# Side-chain replacements in a minibinder against RsfS

The target is ribosomal silencing factor RsfS.

Target sequence: MESDKLARAIVDLIVGKLGEDVLLLDIRPVSMIADYFVICHGASERQIQAIHEEIVAELQKMGFRALHSEGTSMSGWMLLDYGSVIVHIFLPLTRQYYNLEQLWRDAKTVVRIL

Starting binder: QDLLAALLDLAYGSKNEEIARNARRLAEQIERQEERYRRDGGEDNPAKREPFRAFLSYMGRLYPRLLKIEEKQ

Folding the sequences together gives this model.
Amino acid sequence: MESDKLARAIVDLIVGKLGEDVLLLDIRPVSMIADYFVICHGASERQIQAIHEEIVAELQKMGFRALHSEGTSMSGWMLLDYGSVIVHIFLPLTRQYYNLEQLWRDAKTVVRIL
Amino acid sequence: QDLLAALLDLAYGSKNEEIARNARRLAEQIERQEERYRRDGGEDNPAKREPFRAFLSYMGRLYPRLLKIEEKQ
């Protein structure tokens, strides 16, 4: 599966679990590290855990396993590394505190769903 | 602090401008967040400690990707 299609599928899964402020960044113009970042937040620890579980379960059905998974819902930051696509699932204050969007401000915003 | 030193070595040592730029970008973010973490009393606050470990883990995962690309040059 092409990395842009994988990233868009992940965005759709996040939206389906009512993830908020879903941001799809095309990193390729500014970095070799990955093709896309997907960044979102959920209102509660329970919700970000549910978003995380939905992504893992649905992508596994499609034959994709995360290369790495980091963080916990209690920490307010969960990361899924699918190689070409890296997913960040935050609680709102943790998202604001670390502000990964500012770090990658030169990347192209492909999708933004508030 | 070993991650920051490794990124700075890559930032100043790599002949690939894109790799050097990305390494510098990551190093600057680590410096900024470490300073902020210290200023906010992070080591004395469990609620700040766990997300900061996640941040460092995130940065630590990006460094090997840069190094792998550098090794292929």
């Amino acid at each position: 599966m092409e990395s842009d299609k994988l990233a868009r599928a992940i965005v759709d899964l996040i939206v389906g679990k009512l993830g908020e402020d879903v941001l799809l960044l095309d990193i390729r113009p500014v970095s070799m590290i990955a093709d896309y970042f997907v960044i979102c937040h959920g209102a509660s620890e329970r919700q970000i855990q549910a978003i995380h579980e939905e992504i893992v379960a649905e992508l596994q059905k499609m034959g994709f396993r995360a290369l790495h998974s980091e963080g916990t819902s209690m920490s307010g930051w969960m990361l899924l590394d699918y190689g070409s696509v890296i997913v960040h699932i935050f609680l709102p204050l943790t998202r604001q505190y670390y502000n990964l969007e500012q770090l990658w401000r030169d990347a192209k915003t492909v999708v933004r769903i508030l | 602090q070993d991650l920051l030193a490794a990124l700075l070595d890559l930032a100043y040592g790599s002949k690939n401008e894109e790799i050097a730029r990305n390494a510098r970008r990551l190093a600057e973010q680590i410096e900024r967040q470490e300073e902020r973490y210290r200023r906010d009393g992070g080591e004395d606050n469990p609620a700040k400690r766990e997300p900061f470990r996640a941040f460092l883990s995130y940065m630590g995962r990006l460094y090997p990707r840069l190094l792998k690309i550098e090794e292929k040059q």

All structures and binding changes here are computed, with a model judging predicted interfaces, and none is measured.

## 1. Positions 25 and 36

The candidate p.Arg25Lys + p.Arg36His scores below the starting design, which remains the incumbent. In the binder's second helix, Arg25 lies against target Leu103 and Trp104 and forms a salt bridge with Asp106, while Arg36 hydrogen-bonds to the backbone of target Tyr97. The candidate has no reliable pose, and the two replacements cannot be judged separately.

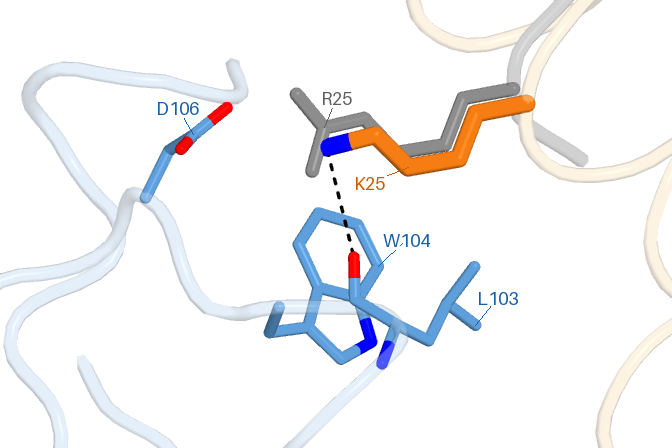
Binder p.Arg25Lys beside Leu103, Trp104 and Asp106, with the old side chain gray, the new one orange and target residues blue. The close-ups each come from a single predicted structure, whose polar contacts are dashed; the text counts only contacts that most of the models share.

## 2. Position 61

The replacement p.Arg61Tyr is predicted to diminish binding and is dropped. From the binder's third helix, Arg61 hydrogen-bonds to target His68 and pairs with Asp81. Tyrosine lacks the charge for that pairing, but the new complex is too uncertain to establish a cause.

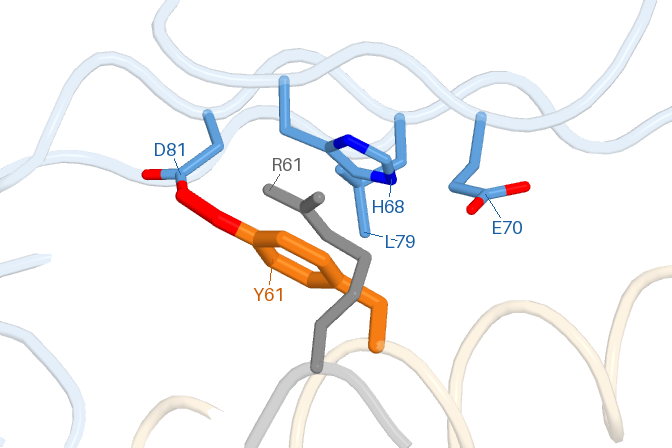
Binder p.Arg61Tyr with target His68, Glu70, Leu79 and Asp81.

## 3. Positions 51 and 57

Together, p.Pro51Ala + p.Ser57Arg are computed to be unfavorable, so the incumbent stays. In the third helix, binder Pro51 rests on target Tyr98, and binder Ser57 hydrogen-bonds to target Glu70. Arginine could complement that acid, but no dependable pose emerges to show whether it does.

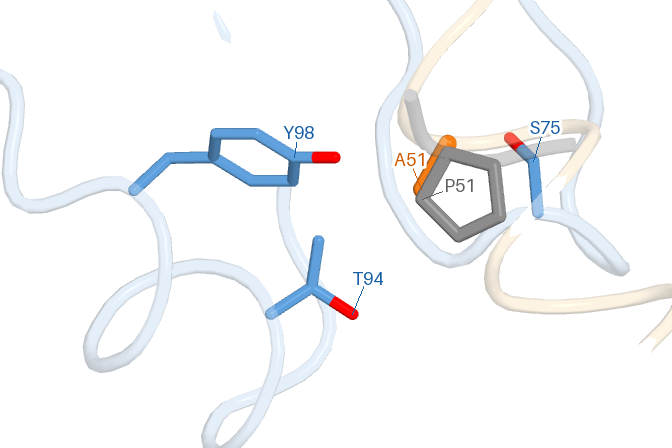
Binder p.Pro51Ala near target Ser75, Thr94 and Tyr98.

## 4. Positions 58 and 65

The candidate p.Tyr58Glu + p.Arg65Tyr is predicted to bind worse and is set aside. Binder Tyr58 nestles among target Trp77, Leu79, His88 and Leu100, and binder Arg65 forms a salt bridge with target Asp81. Placing an acid on a largely nonpolar patch could be costly, as could losing the bridge, though the candidate's placement is unresolved.

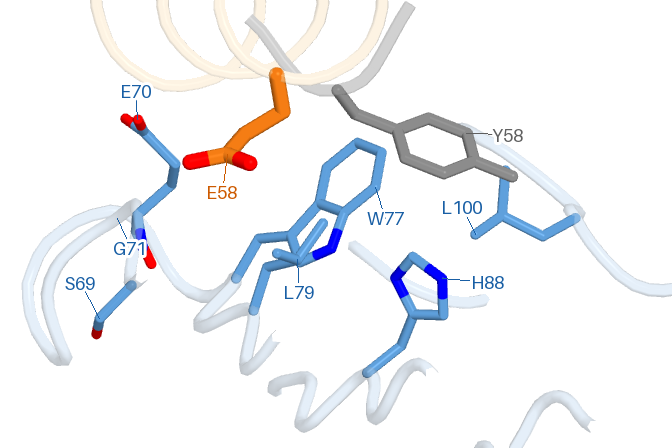
Binder p.Tyr58Glu, overlaid on the earlier design's pose, among target Trp77, Leu79, His88 and Leu100.

## 5. Position 51

Alone, p.Pro51Tyr is predicted to destabilize the complex and is not kept. A large aromatic ring may fit poorly where the compact proline meets target Tyr98, but the model offers no trustworthy arrangement to confirm this.

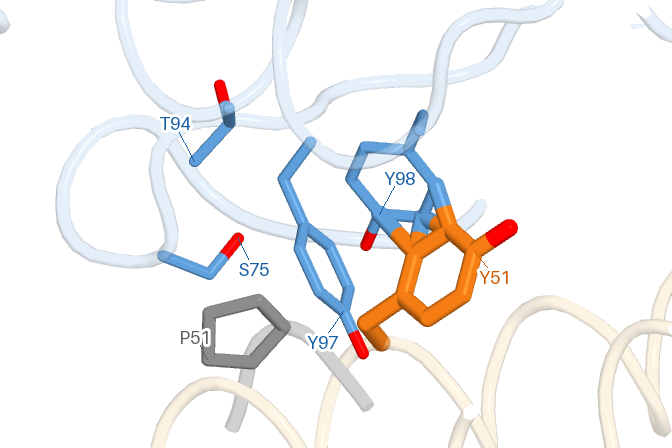
Binder p.Pro51Tyr with target Ser75, Thr94, Tyr97 and Tyr98.

## 6. Positions 22 and 29

The pair p.Asn22Glu + p.Gln29Tyr scores above the incumbent and takes its place. Binder Glu22 keeps the asparagine's hydrogen bond to target Ser31 and also reaches the backbone of Met32. Where binder Gln29 touched target Leu103, tyrosine covers Leu100 as well and hydrogen-bonds to the backbone of Tyr98.

Both second-helix replacements plausibly benefit from longer reach, although neither is isolated. The gain comes despite binder Arg25 losing its salt bridge to target Asp106.

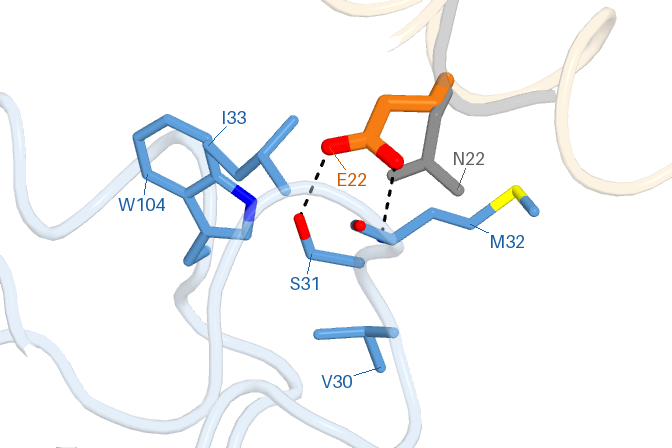
Binder p.Asn22Glu beside target Ser31, Met32 and Ile33.

## 7. Position 61

On this background, p.Arg61Tyr scores level with the incumbent, which is retained. Here binder Arg61 merely leans on target His68. Tyrosine adds packing with target Leu79 and Asp81 and a hydrogen bond to the latter, yet these bring no predicted advantage.

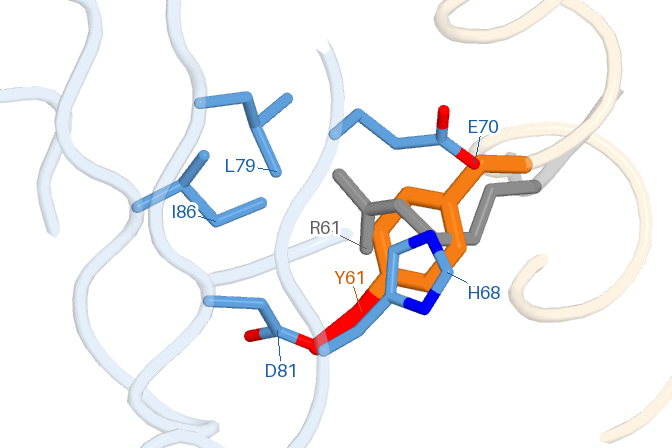
Binder p.Arg61Tyr among target His68, Leu79 and Asp81.

## 8. Positions 36 and 37

With p.Arg36Leu + p.Tyr37Phe, predicted binding is essentially unchanged, and neither is adopted. Leucine gives up the arginine's hydrogen bond to target Tyr97 and only grazes that residue. Binder Phe37 bonds to Tyr97 through its own backbone, perhaps compensating.

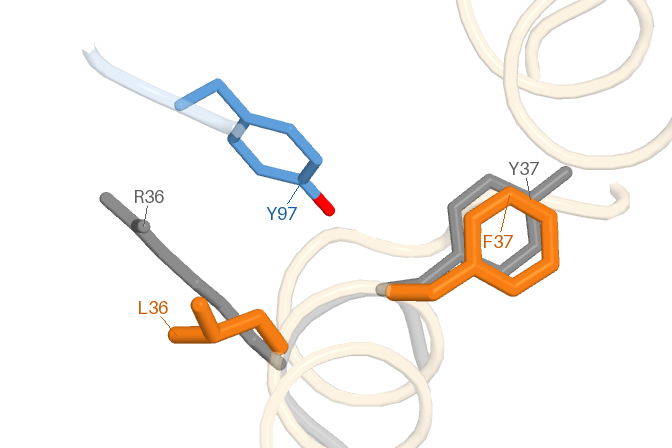
Binder p.Arg36Leu + p.Tyr37Phe beside target Tyr97.

## 9. Position 61

The replacement p.Arg61Ala is computed to be neutral, leaving the incumbent in place. Alanine loses the packing on target His68 and just brushes Glu70. Binder Arg61 apparently contributes little in this design.

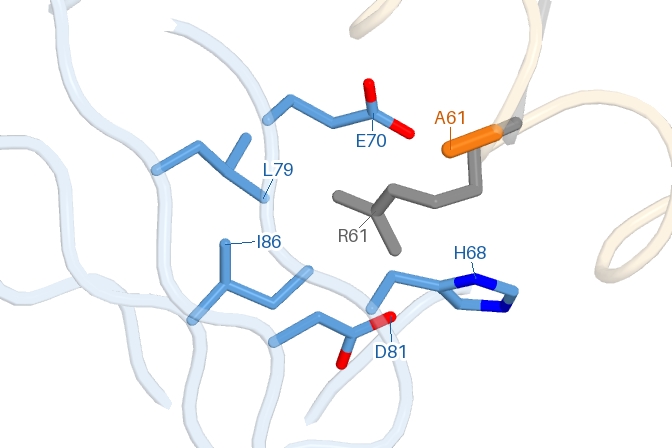
Binder p.Arg61Ala near target His68, Glu70 and Asp81.

## 10. Position 57

By itself, p.Ser57Arg is predicted to boost binding and is carried forward. The serine's hydrogen bond to target Glu70 becomes a salt bridge, so charge complementarity is the likely reason. Candidate 3 contained the same replacement, but with a second one and on an earlier background.

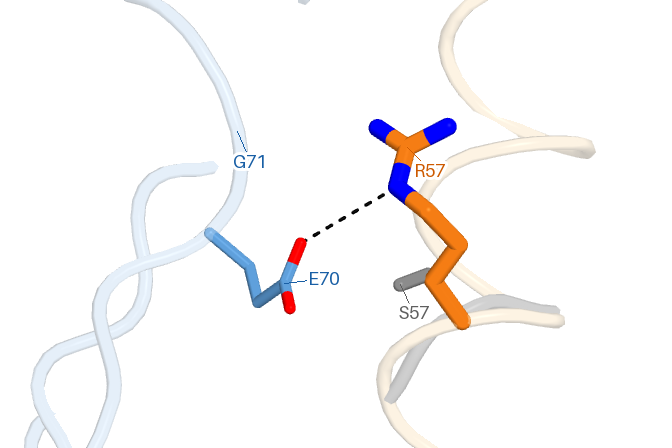
Binder p.Ser57Arg with target Glu70 and Gly71.

## 11. Positions 19 and 51

The combination p.Ile19Val + p.Pro51Phe scores below the incumbent and is discarded. Binder Val19 still touches target Met32, and Phe51, like the proline in this design, touches target Ser75. A backbone hydrogen bond to target Tyr98 shifts from binder Phe52 to Phe51, and binder Glu22 loses its bond to target Met32. Either the smaller valine or the bulkier ring could be responsible.

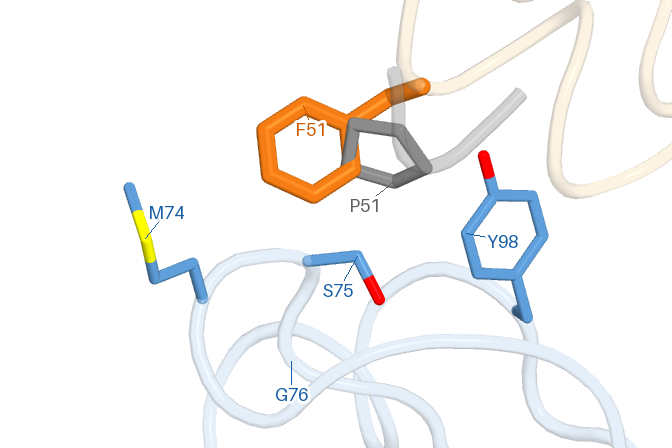
Binder p.Pro51Phe near target Met74, Ser75 and Tyr98.

## 12. Positions 29 and 36

The candidate p.Tyr29Asn + p.Arg36Lys is predicted to bind far worse, and the incumbent stands. Asparagine is probably too short and polar to cover target Leu100 and Leu103 as binder Tyr29 does. With no credible pose, it is unknown whether lysine keeps the arginine's bond to target Tyr97.

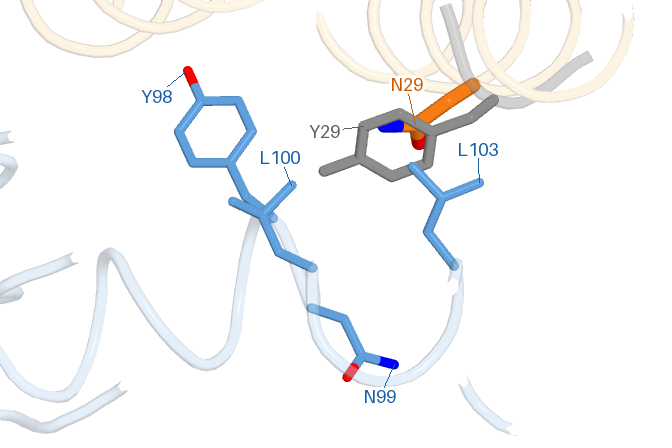
Binder p.Tyr29Asn beside target Tyr98, Leu100 and Leu103.

## 13. Position 61

The replacement p.Arg61Thr is computed to be unfavorable and is rejected. Binder Arg61 now has a hydrogen bond to target His68 and a salt bridge with Glu70, whereas threonine keeps only the His68 packing. Binder Arg65 also loses its bond to the backbone of target Gly83. Alanine was tolerated when Arg61 lacked these polar contacts, so the position's value seems to depend on context.

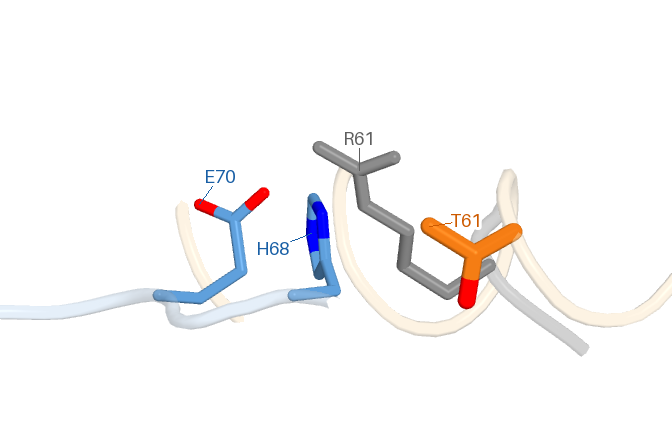
Binder p.Arg61Thr with target His68 and Glu70.

## 14. Position 54

The candidate p.Ala54Val scores far above the incumbent and succeeds it. In the third helix, alanine makes no consistent contact, while valine packs against target Trp77. Its extra methyl groups likely fill a gap beside the indole ring and bury nonpolar surface. Binder Glu22 and Pro51 also gain contact with target Ile33 and Thr94, respectively.

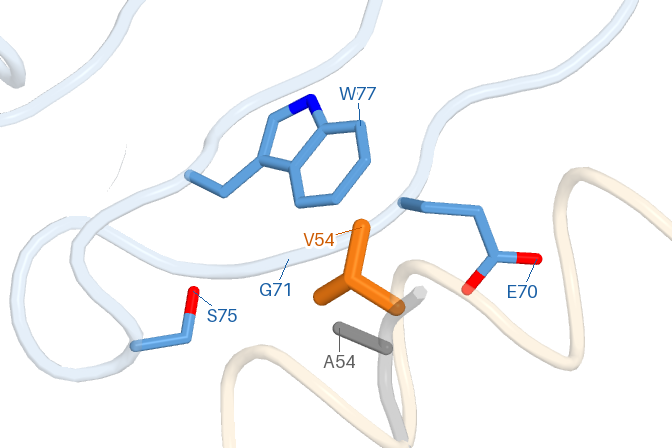
Binder p.Ala54Val near target Glu70, Ser75 and Trp77.

## 15. Positions 18 and 51

Jointly, p.Glu18Arg + p.Pro51Ala are predicted to stabilize the complex, and both are kept. Binder Arg18 preserves the packing on target Met32 and adds a hydrogen bond to the backbone of Arg28. Binder Ala51 only skims target Ser75 and Thr94, where proline packed, while binder Arg25 regains its salt bridge with target Asp106. Either replacement could underlie the improvement.

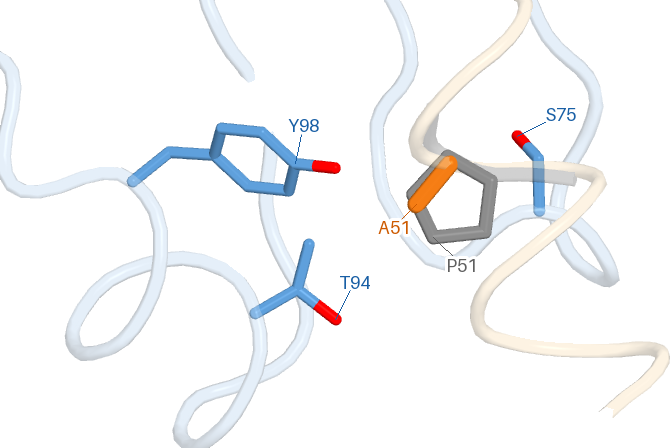
Binder p.Pro51Ala with target Ser75, Thr94 and Tyr98.

## 16. Position 36

Taken alone, p.Arg36Lys scores on a par with the incumbent and is not adopted. Lysine reproduces both the packing and the backbone hydrogen bond at target Tyr97. This points to p.Tyr29Asn as the main liability in candidate 12, although the backgrounds differ.

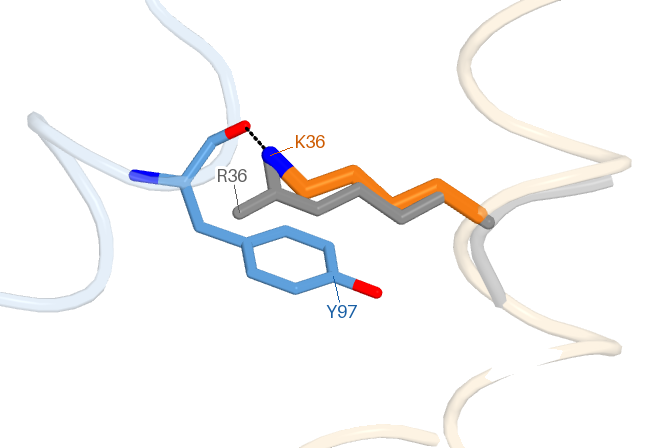
Binder p.Arg36Lys beside target Tyr97.

## 17. Position 61

In this setting, p.Arg61Tyr is predicted to diminish binding, so arginine stays. Tyrosine trades a hydrogen bond to target His68 for one to Asp81, and binder Tyr58 loses contact with target Trp77. Across these candidates, replacing Arg61 scores lower whenever it bonds to His68, which suggests that its polar contacts matter.

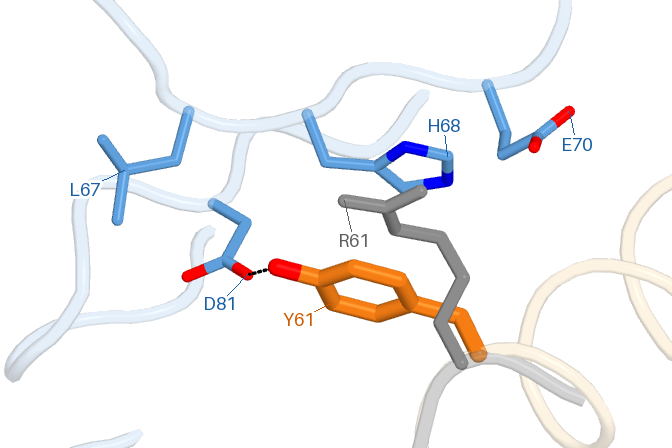
Binder p.Arg61Tyr among target His68, Glu70 and Asp81.

## 18. Position 66

The replacement p.Leu66Met scores below the incumbent and is left out. Both side chains pack on target Ile33 from the third helix, so the local contact does not explain the result. Elsewhere, binder Glu22 loses target Ile33, and binder Arg25 loses its Trp104 packing and Leu103 backbone bond, hinting at a small shift in fit.

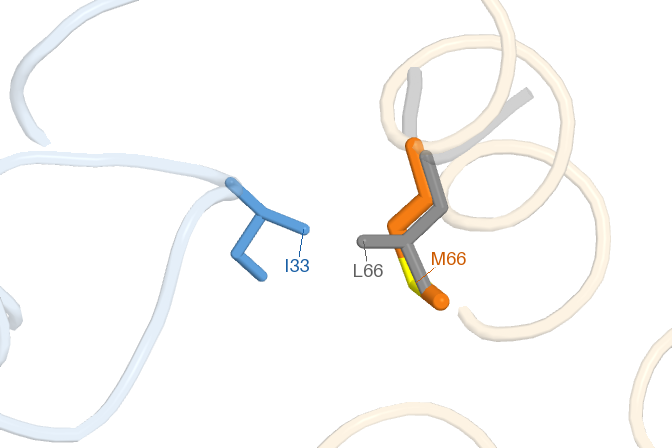
Binder p.Leu66Met against target Ile33.

## The resulting design

Candidate 15 is the best overall, carrying p.Glu18Arg + p.Asn22Glu + p.Gln29Tyr + p.Pro51Ala + p.Ala54Val + p.Ser57Arg. It scores far above the starting design, and its interface is predicted with confidence.

Final binder: QDLLAALLDLAYGSKNERIAREARRLAEYIERQEERYRRDGGEDNPAKREAFRVFLRYMGRLYPRLLKIEEKQ

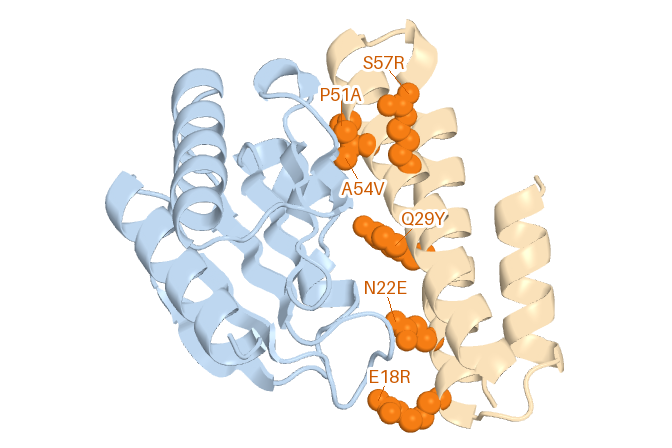
The final complex, with the target pale blue, the binder pale orange and side chains that differ from the start as orange spheres.

## What RsfS asks of a binder

The predictions favor close nonpolar packing from two helices. Binder Val54, Phe55 and Tyr58 cover target Trp77, with valine giving the clearest single gain. Binder Tyr29 suits target Leu100 and Leu103 while bonding to the nearby backbone. Binder Ile19, Leu62, Leu66 and Ile69 enclose the target's Met32–Ile33 loop.

Around these patches, long polar side chains are favored. Binder Arg25, Arg57 and Arg65 pair with target Asp106, Glu70 and Asp81, respectively, and binder Arg61 bonds to target His68. Binder Arg18 and Glu22 reach the backbone of the target's Arg28–Met32 loop. Binder position 36 accepts arginine or lysine.

The predictions discourage aromatic rings at binder position 51, methionine at 66, and tyrosine or threonine at 61. Asparagine at 29 and glutamate at 58 also look unfavorable, though each appears only alongside another replacement.